# Side-chain changes in a minibinder against a Sinobaca RimI-like enzyme

The target is a RimI-like enzyme from Sinobaca, annotated as a ribosomal protein S18 acetylase. The site is an exposed helical surface and a neighbouring cleft lined by strands and aromatic side chains. All structures and binding effects below are model predictions, and experiments could give different answers.

Target sequence: MNIRKMTEADIPKVQETAESSWREAYEGLIEKDAQDRFLEYAYSSQMLKMRLKRSVFFVAEEEDVVSGFINVTYPNGDRESVLAALYVRPEYQRMGTGEALFRACFDVLEEADVLTLNVEAENEKGTAFYKKHGFVEVERMEETIGEDTFQSILMKKSFLS

Starting binder, 63 residues: MTEEEAENILELFIKANAKKFAERSMKLLEKLRKAKTKEEKEKVFEEIDEVADEFIREILSFN

At the start, the binder's first and third helices lie across the target's Tyr41 to Arg54 stretch, and its C-terminal tail reaches into the cleft. Each variant is made from the best design so far, the current lead, and compared with it.

## The third helix and its neighbours

With I56Y alone, the design ranks far worse. In the starting binder, Ile56 packs against the target's Met50, Arg51 and Arg54, whose long side chains offer nonpolar surface even where their tips are charged. The variant has no reliable pose, so its contacts are unknown, but a tyrosine ring may not fit a space suited to isoleucine.

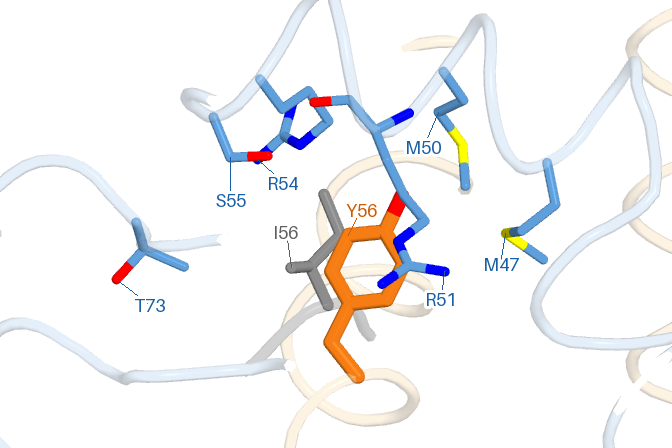
I56Y near target Met50, Arg51 and Arg54, with the old side chain in gray, the new one in orange and target residues in blue. Only one of the repeated predictions is pictured each time, with dashes for its possible hydrogen bonds; the description keeps to bonds found in a majority of the models.

Combining F13Y, R57M and L60I also gives a design that ranks far worse. In the current lead, binder Phe13 rests on target Met50, and binder Leu60 on Ala42, Met47 and Arg51. The binder's Arg57 lies along target Thr73, Asn76 and Val82 and hydrogen-bonds to the backbone of Tyr74 and Glu80. Methionine cannot reproduce those bonds, though with simultaneous changes and an uncertain pose, that is only one possible cause.

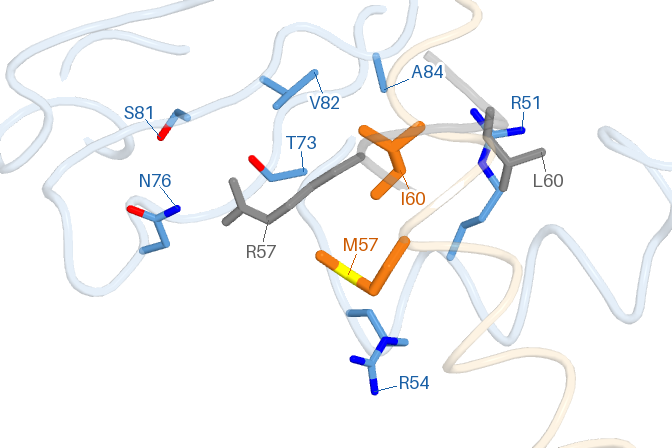
L60I and R57M, with target Arg51, Thr73, Asn76 and Val82.

## The tail and the helices around it

The variant carrying L12W, I59F and S61H is expected to be a weaker binder. Before the changes, binder Leu12 contacts target Gln46 and Met47, Ile59 grazes target Phe38, and the backbone of Ser61 hydrogen-bonds to target Asn118. Every replacement is bulkier, so crowding somewhere is plausible, but the model cannot place the variant well enough to say where.

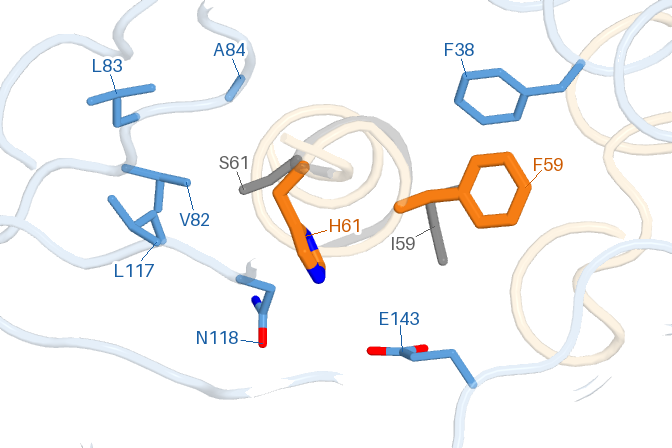
S61H and I59F beside target Phe38, Ala84 and Asn118.

E5V, F13S and F62I together rank far worse, with no dependable pose. Valine cannot keep binder Glu5's salt bridge to target Lys53, and serine offers target Met50 little to pack against. Binder Phe62 normally sits among the target's Trp22, Tyr26, Ile30, Phe38, Glu120 and Phe150, a largely aromatic pocket that isoleucine would probably fill less well.

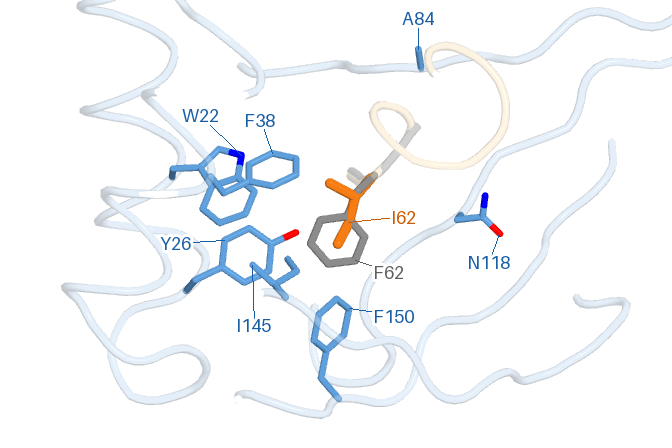
F62I among target Trp22, Tyr26, Phe38 and Phe150.

A much weaker binder is expected from F13M, D53L and F62N. Methionine replaces the ring against target Met50, and leucine removes a negative charge at the fringe of target Arg54. A small polar asparagine in place of binder Phe62 looks like the poorest chemical match, although the change is not isolated and the binding mode is unresolved.

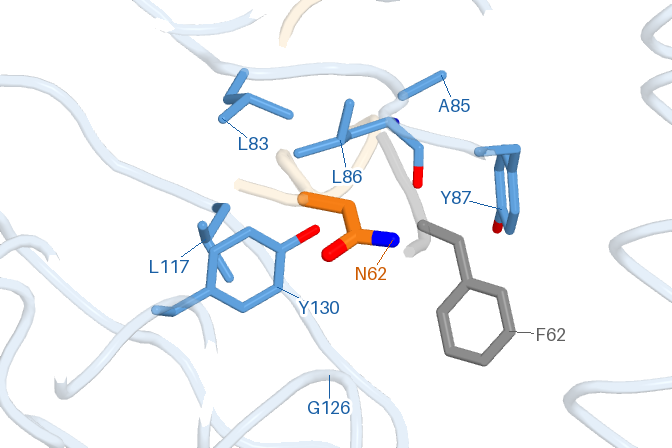
F62N laid onto the earlier design's pose, with target Ala85, Leu86, Tyr87 and Tyr130.

The pair R57Y and S61V ranks worse. Tyrosine lacks the flexible reach and guanidinium group with which binder Arg57 engages the target backbone. Valine could in principle keep binder Ser61's backbone bond to target Asn118, but its branching may constrain the tail. No trustworthy pose is available to check either idea.

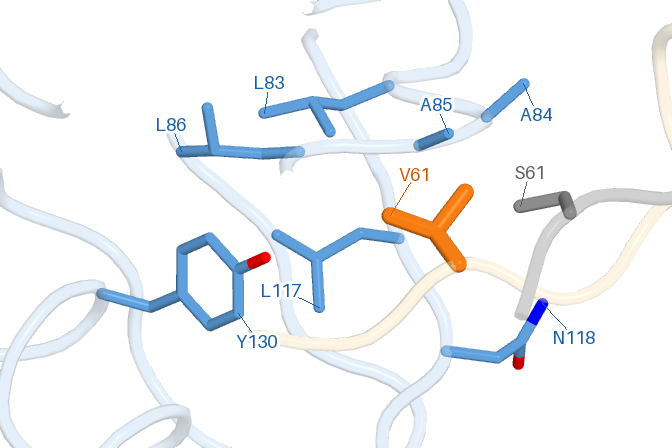
S61V laid onto the earlier design's pose, near target Ala84, Ala85 and Asn118.

## Where the binder meets the target's strands

F55M, I56L and R57V, a run of adjacent changes, yield a design that ranks worse and has no well-defined placement. Binder Phe55 had packed against target Tyr41 and Met47, and methionine gives up its flat ring. Leucine reshapes the side chain facing target Met50 and Arg51, while valine has no side-chain donor for the backbone of target Tyr74 and Glu80. Any of these could contribute.

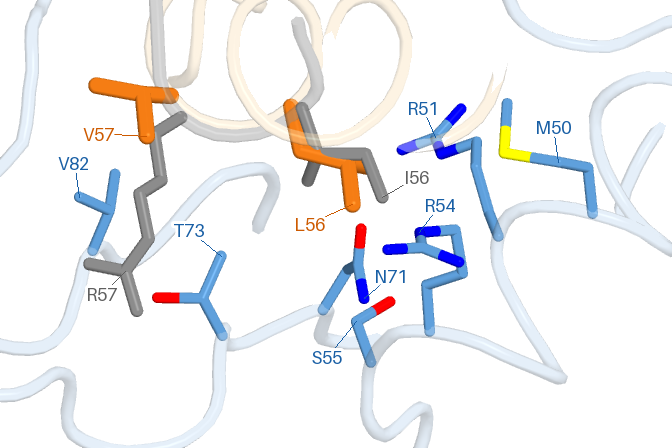
R57V and I56L, with target Met50, Arg51, Thr73 and Val82.

With A16W and R57T, the prediction is a weaker binder. Tryptophan adds considerable bulk where binder Ala16 meets target Tyr41. Threonine can hydrogen-bond, but is probably too short to reach the backbone groups that binder Arg57 uses. The pose is too uncertain to separate these effects.

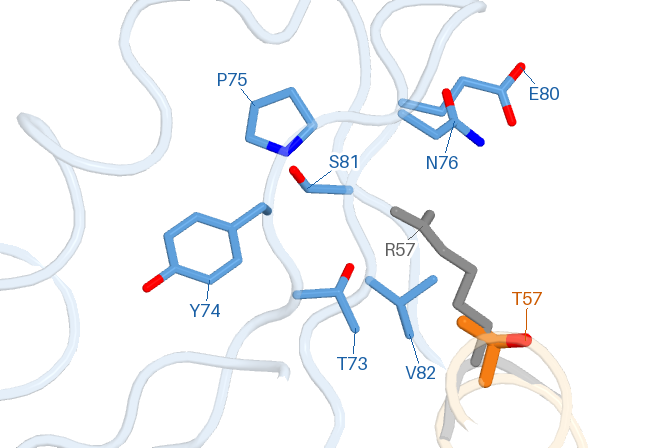
R57T next to target Thr73, Tyr74, Asn76, Glu80 and Val82.

The combination of A52K, R57A and N63Q ranks far worse. Lysine puts a positive charge where binder Ala52 touches target Arg54, and alanine removes most of binder Arg57's side chain. The binder's terminal Asn63 normally hydrogen-bonds to target Tyr130 and the backbone of Leu83, Leu86 and Asn118. Glutamine has the same amide but is longer, which could misalign that network. These remain inferences, since no convincing pose emerges.

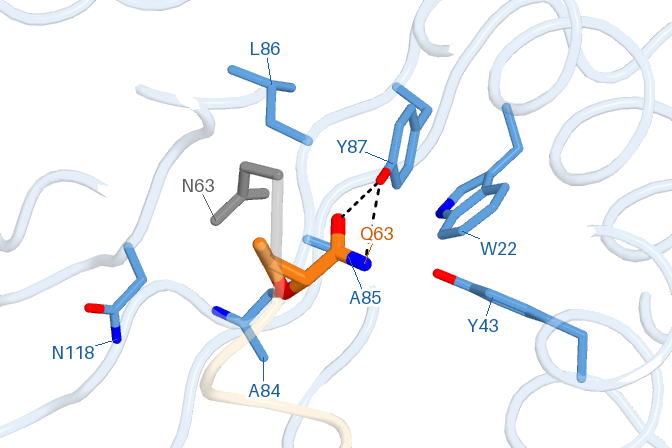
N63Q with target Ala85, Leu86, Tyr87 and Asn118.

D49N, S61E and N63A make a variant that ranks worse. Binder Asn49 still touches target Arg54 and makes a backbone hydrogen bond, but Asp49's salt bridge is gone. Binder Glu61 packs on target Ala84 and Ala85 and no longer bonds to Asn118. Binder Ala63 touches target Leu83 and keeps a backbone-to-backbone bond with Asn118, yet loses the rest of the asparagine's network. Binder Ala52 and Phe62 also lose contact with target Arg54 and Glu120, respectively. The new packing apparently does not repay these losses.

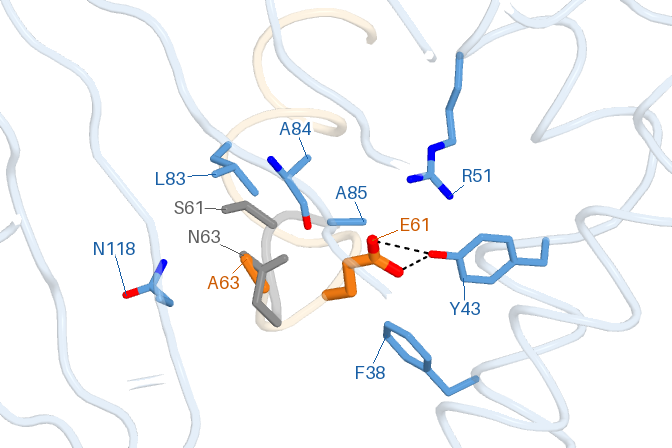
N63A and S61E near target Leu83, Ala84, Ala85 and Asn118.

## The face around target Tyr41 and Met50

F13L with S25A ranks better, and both changes enter the current lead. Binder Leu13 only brushes target Met50, where phenylalanine packed against it, and binder position 25 has no consistent target contact before or after. Elsewhere, binder Leu12 gains a backbone hydrogen bond with target Tyr41 and Asn63 gains contact with target Val119, while Ala16 loses its packing on Tyr41. The binder may settle a little differently, or alanine may stabilize its second helix. Neither change can be credited alone.

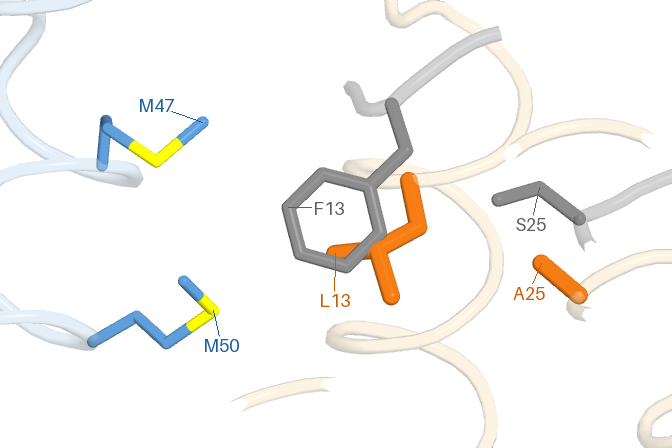
F13L and S25A, with target Met47 and Met50.

The single change I59Y is expected to give a much stronger binder, and it is carried forward. Binder Ile59 only skimmed target Phe38, whereas Tyr59 packs against target Tyr41. Binder Ala16 also regains its contact with Tyr41, though a salt bridge between binder Asp53 and target Arg54 is lost. The likely benefit is a broad ring covering a surface the isoleucine left unused. The earlier I59F came with other changes, so it cannot tell us whether the hydroxyl matters.

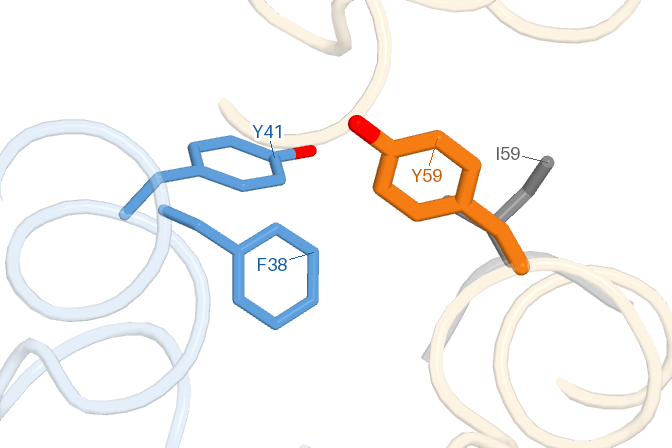
I59Y beside target Phe38 and Tyr41.

Adding K15S and I56K gives a variant that ranks far worse. Binder Lys15 had only a glancing contact with target Tyr41, while Ile56 packs against target Met50 and Arg51. Lysine at 56 would put a positive charge in a packed position near the target's arginines. That fits the sensitivity seen with I56Y, but the variant cannot be placed reliably, and K15S may contribute.

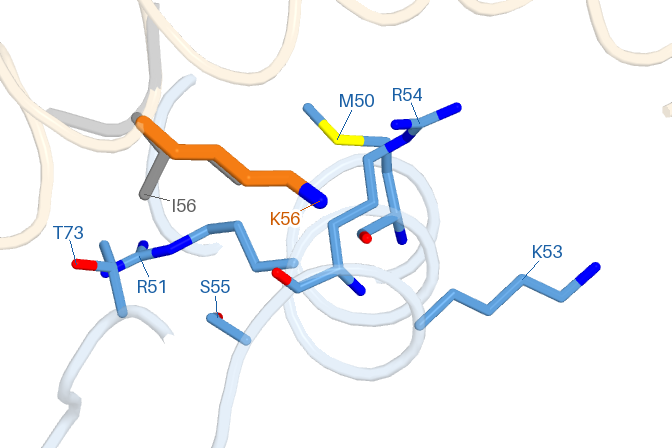
I56K laid onto the earlier design's pose, near target Met50, Arg51 and Arg54.

## The strand edge and the helical surface

R57K on its own is expected to make a much weaker binder. Binder Lys57 still packs on target Val82, but loses the contacts with Thr73 and Asn76 and the hydrogen bonds to the backbone of Tyr74 and Glu80. New packing between binder Asp49 and target Arg54 does not compensate. Because the charge is preserved, the site appears to need arginine's reach and its flat array of hydrogen-bond donors. That would also fit the methionine, tyrosine, valine, threonine and alanine variants at this position.

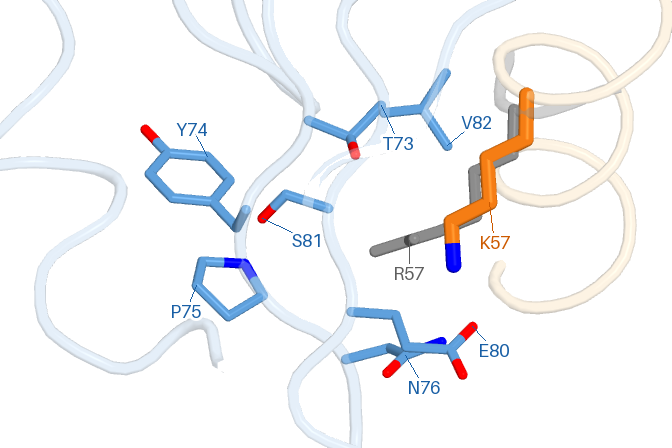
R57K with target Thr73, Tyr74, Asn76, Glu80 and Val82.

L13F plus F55I ranks about the same, so the current lead stays. The restored binder Phe13 packs on target Met50 again, while Ile55 loses the phenylalanine's contacts with target Tyr41 and Met47. Binder Leu60 picks up Tyr41, but the Glu5 salt bridge to target Lys53 and Ala52's contact with target Arg54 disappear. Gains and losses may cancel, or these contacts may each matter little.

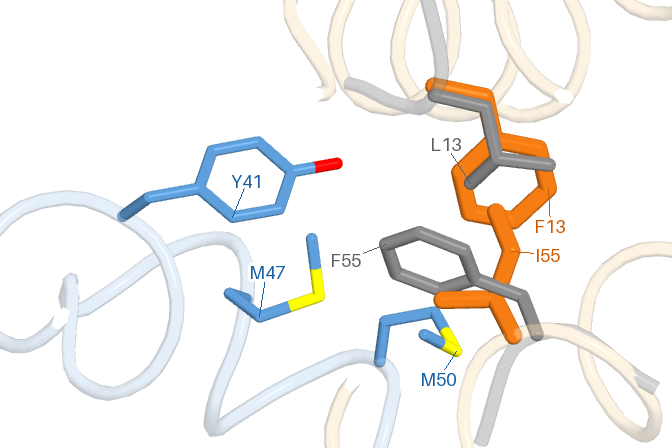
L13F and F55I, with target Tyr41, Met47 and Met50.

With I14M, K15A and A22S, the design ranks better and becomes the current lead. Binder Ala15 packs on target Tyr41, which lysine only grazed, and binder Asp49 gains packing on target Arg54. A small nonpolar side chain may let the first helix sit closer to the tyrosine ring. Binder positions 14 and 22 make no persistent target contact before or after, so the contacts cannot explain their share of the result.

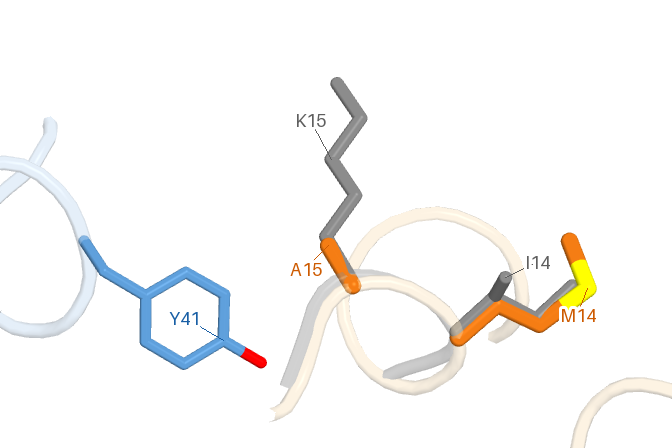
K15A and I14M, with target Tyr41.

## What the target wants from a binder

The best design overall carries F13L, I14M, K15A, A22S, S25A and I59Y. It ranks far better than the start, and its interface is predicted with confidence.

Final binder: MTEEEAENILELLMAANAKKFSERAMKLLEKLRKAKTKEEKEKVFEEIDEVADEFIREYLSFN

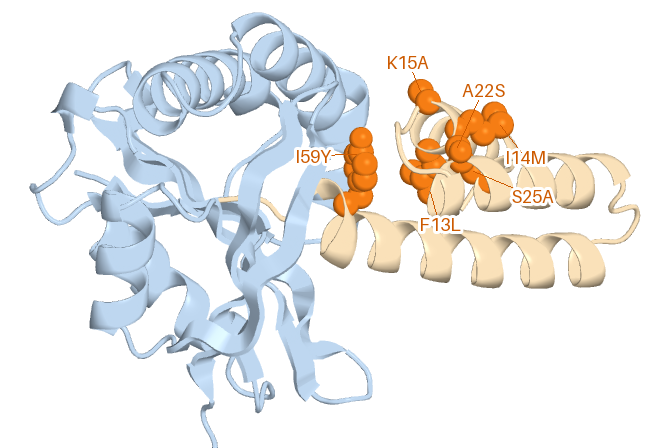
The final complex, with the target in pale blue, the binder in pale orange and side chains that differ from the start as orange spheres.

The clearest preferences come from single changes. The predictions favor arginine at binder position 57, bonding to the backbone of target Tyr74 and Glu80, isoleucine at 56 against target Met50 and Arg51, and tyrosine at 59 against target Tyr41. They argue against even a conservative lysine at 57, and against a bulky ring, and probably a positive charge, at 56.

In the tail, they favor keeping binder Phe62 in the pocket of target Trp22, Tyr26 and Phe150, Asn63 bonded to the cleft's backbone and target Tyr130, and a small Ser61 beside target Asn118. Every variant that replaces one of these ranks worse, although always alongside other changes.

On similarly mixed evidence, the predictions lean toward alanines at binder positions 15 and 16 against target Tyr41, leucines at 12 and 60 on the helical surface, and aspartate at 49 opposite target Arg54. Binder positions 13 and 55 look more tolerant of swaps between leucine or isoleucine and phenylalanine. The favored pattern is to preserve the arginine and tail contacts while covering target Tyr41 more fully.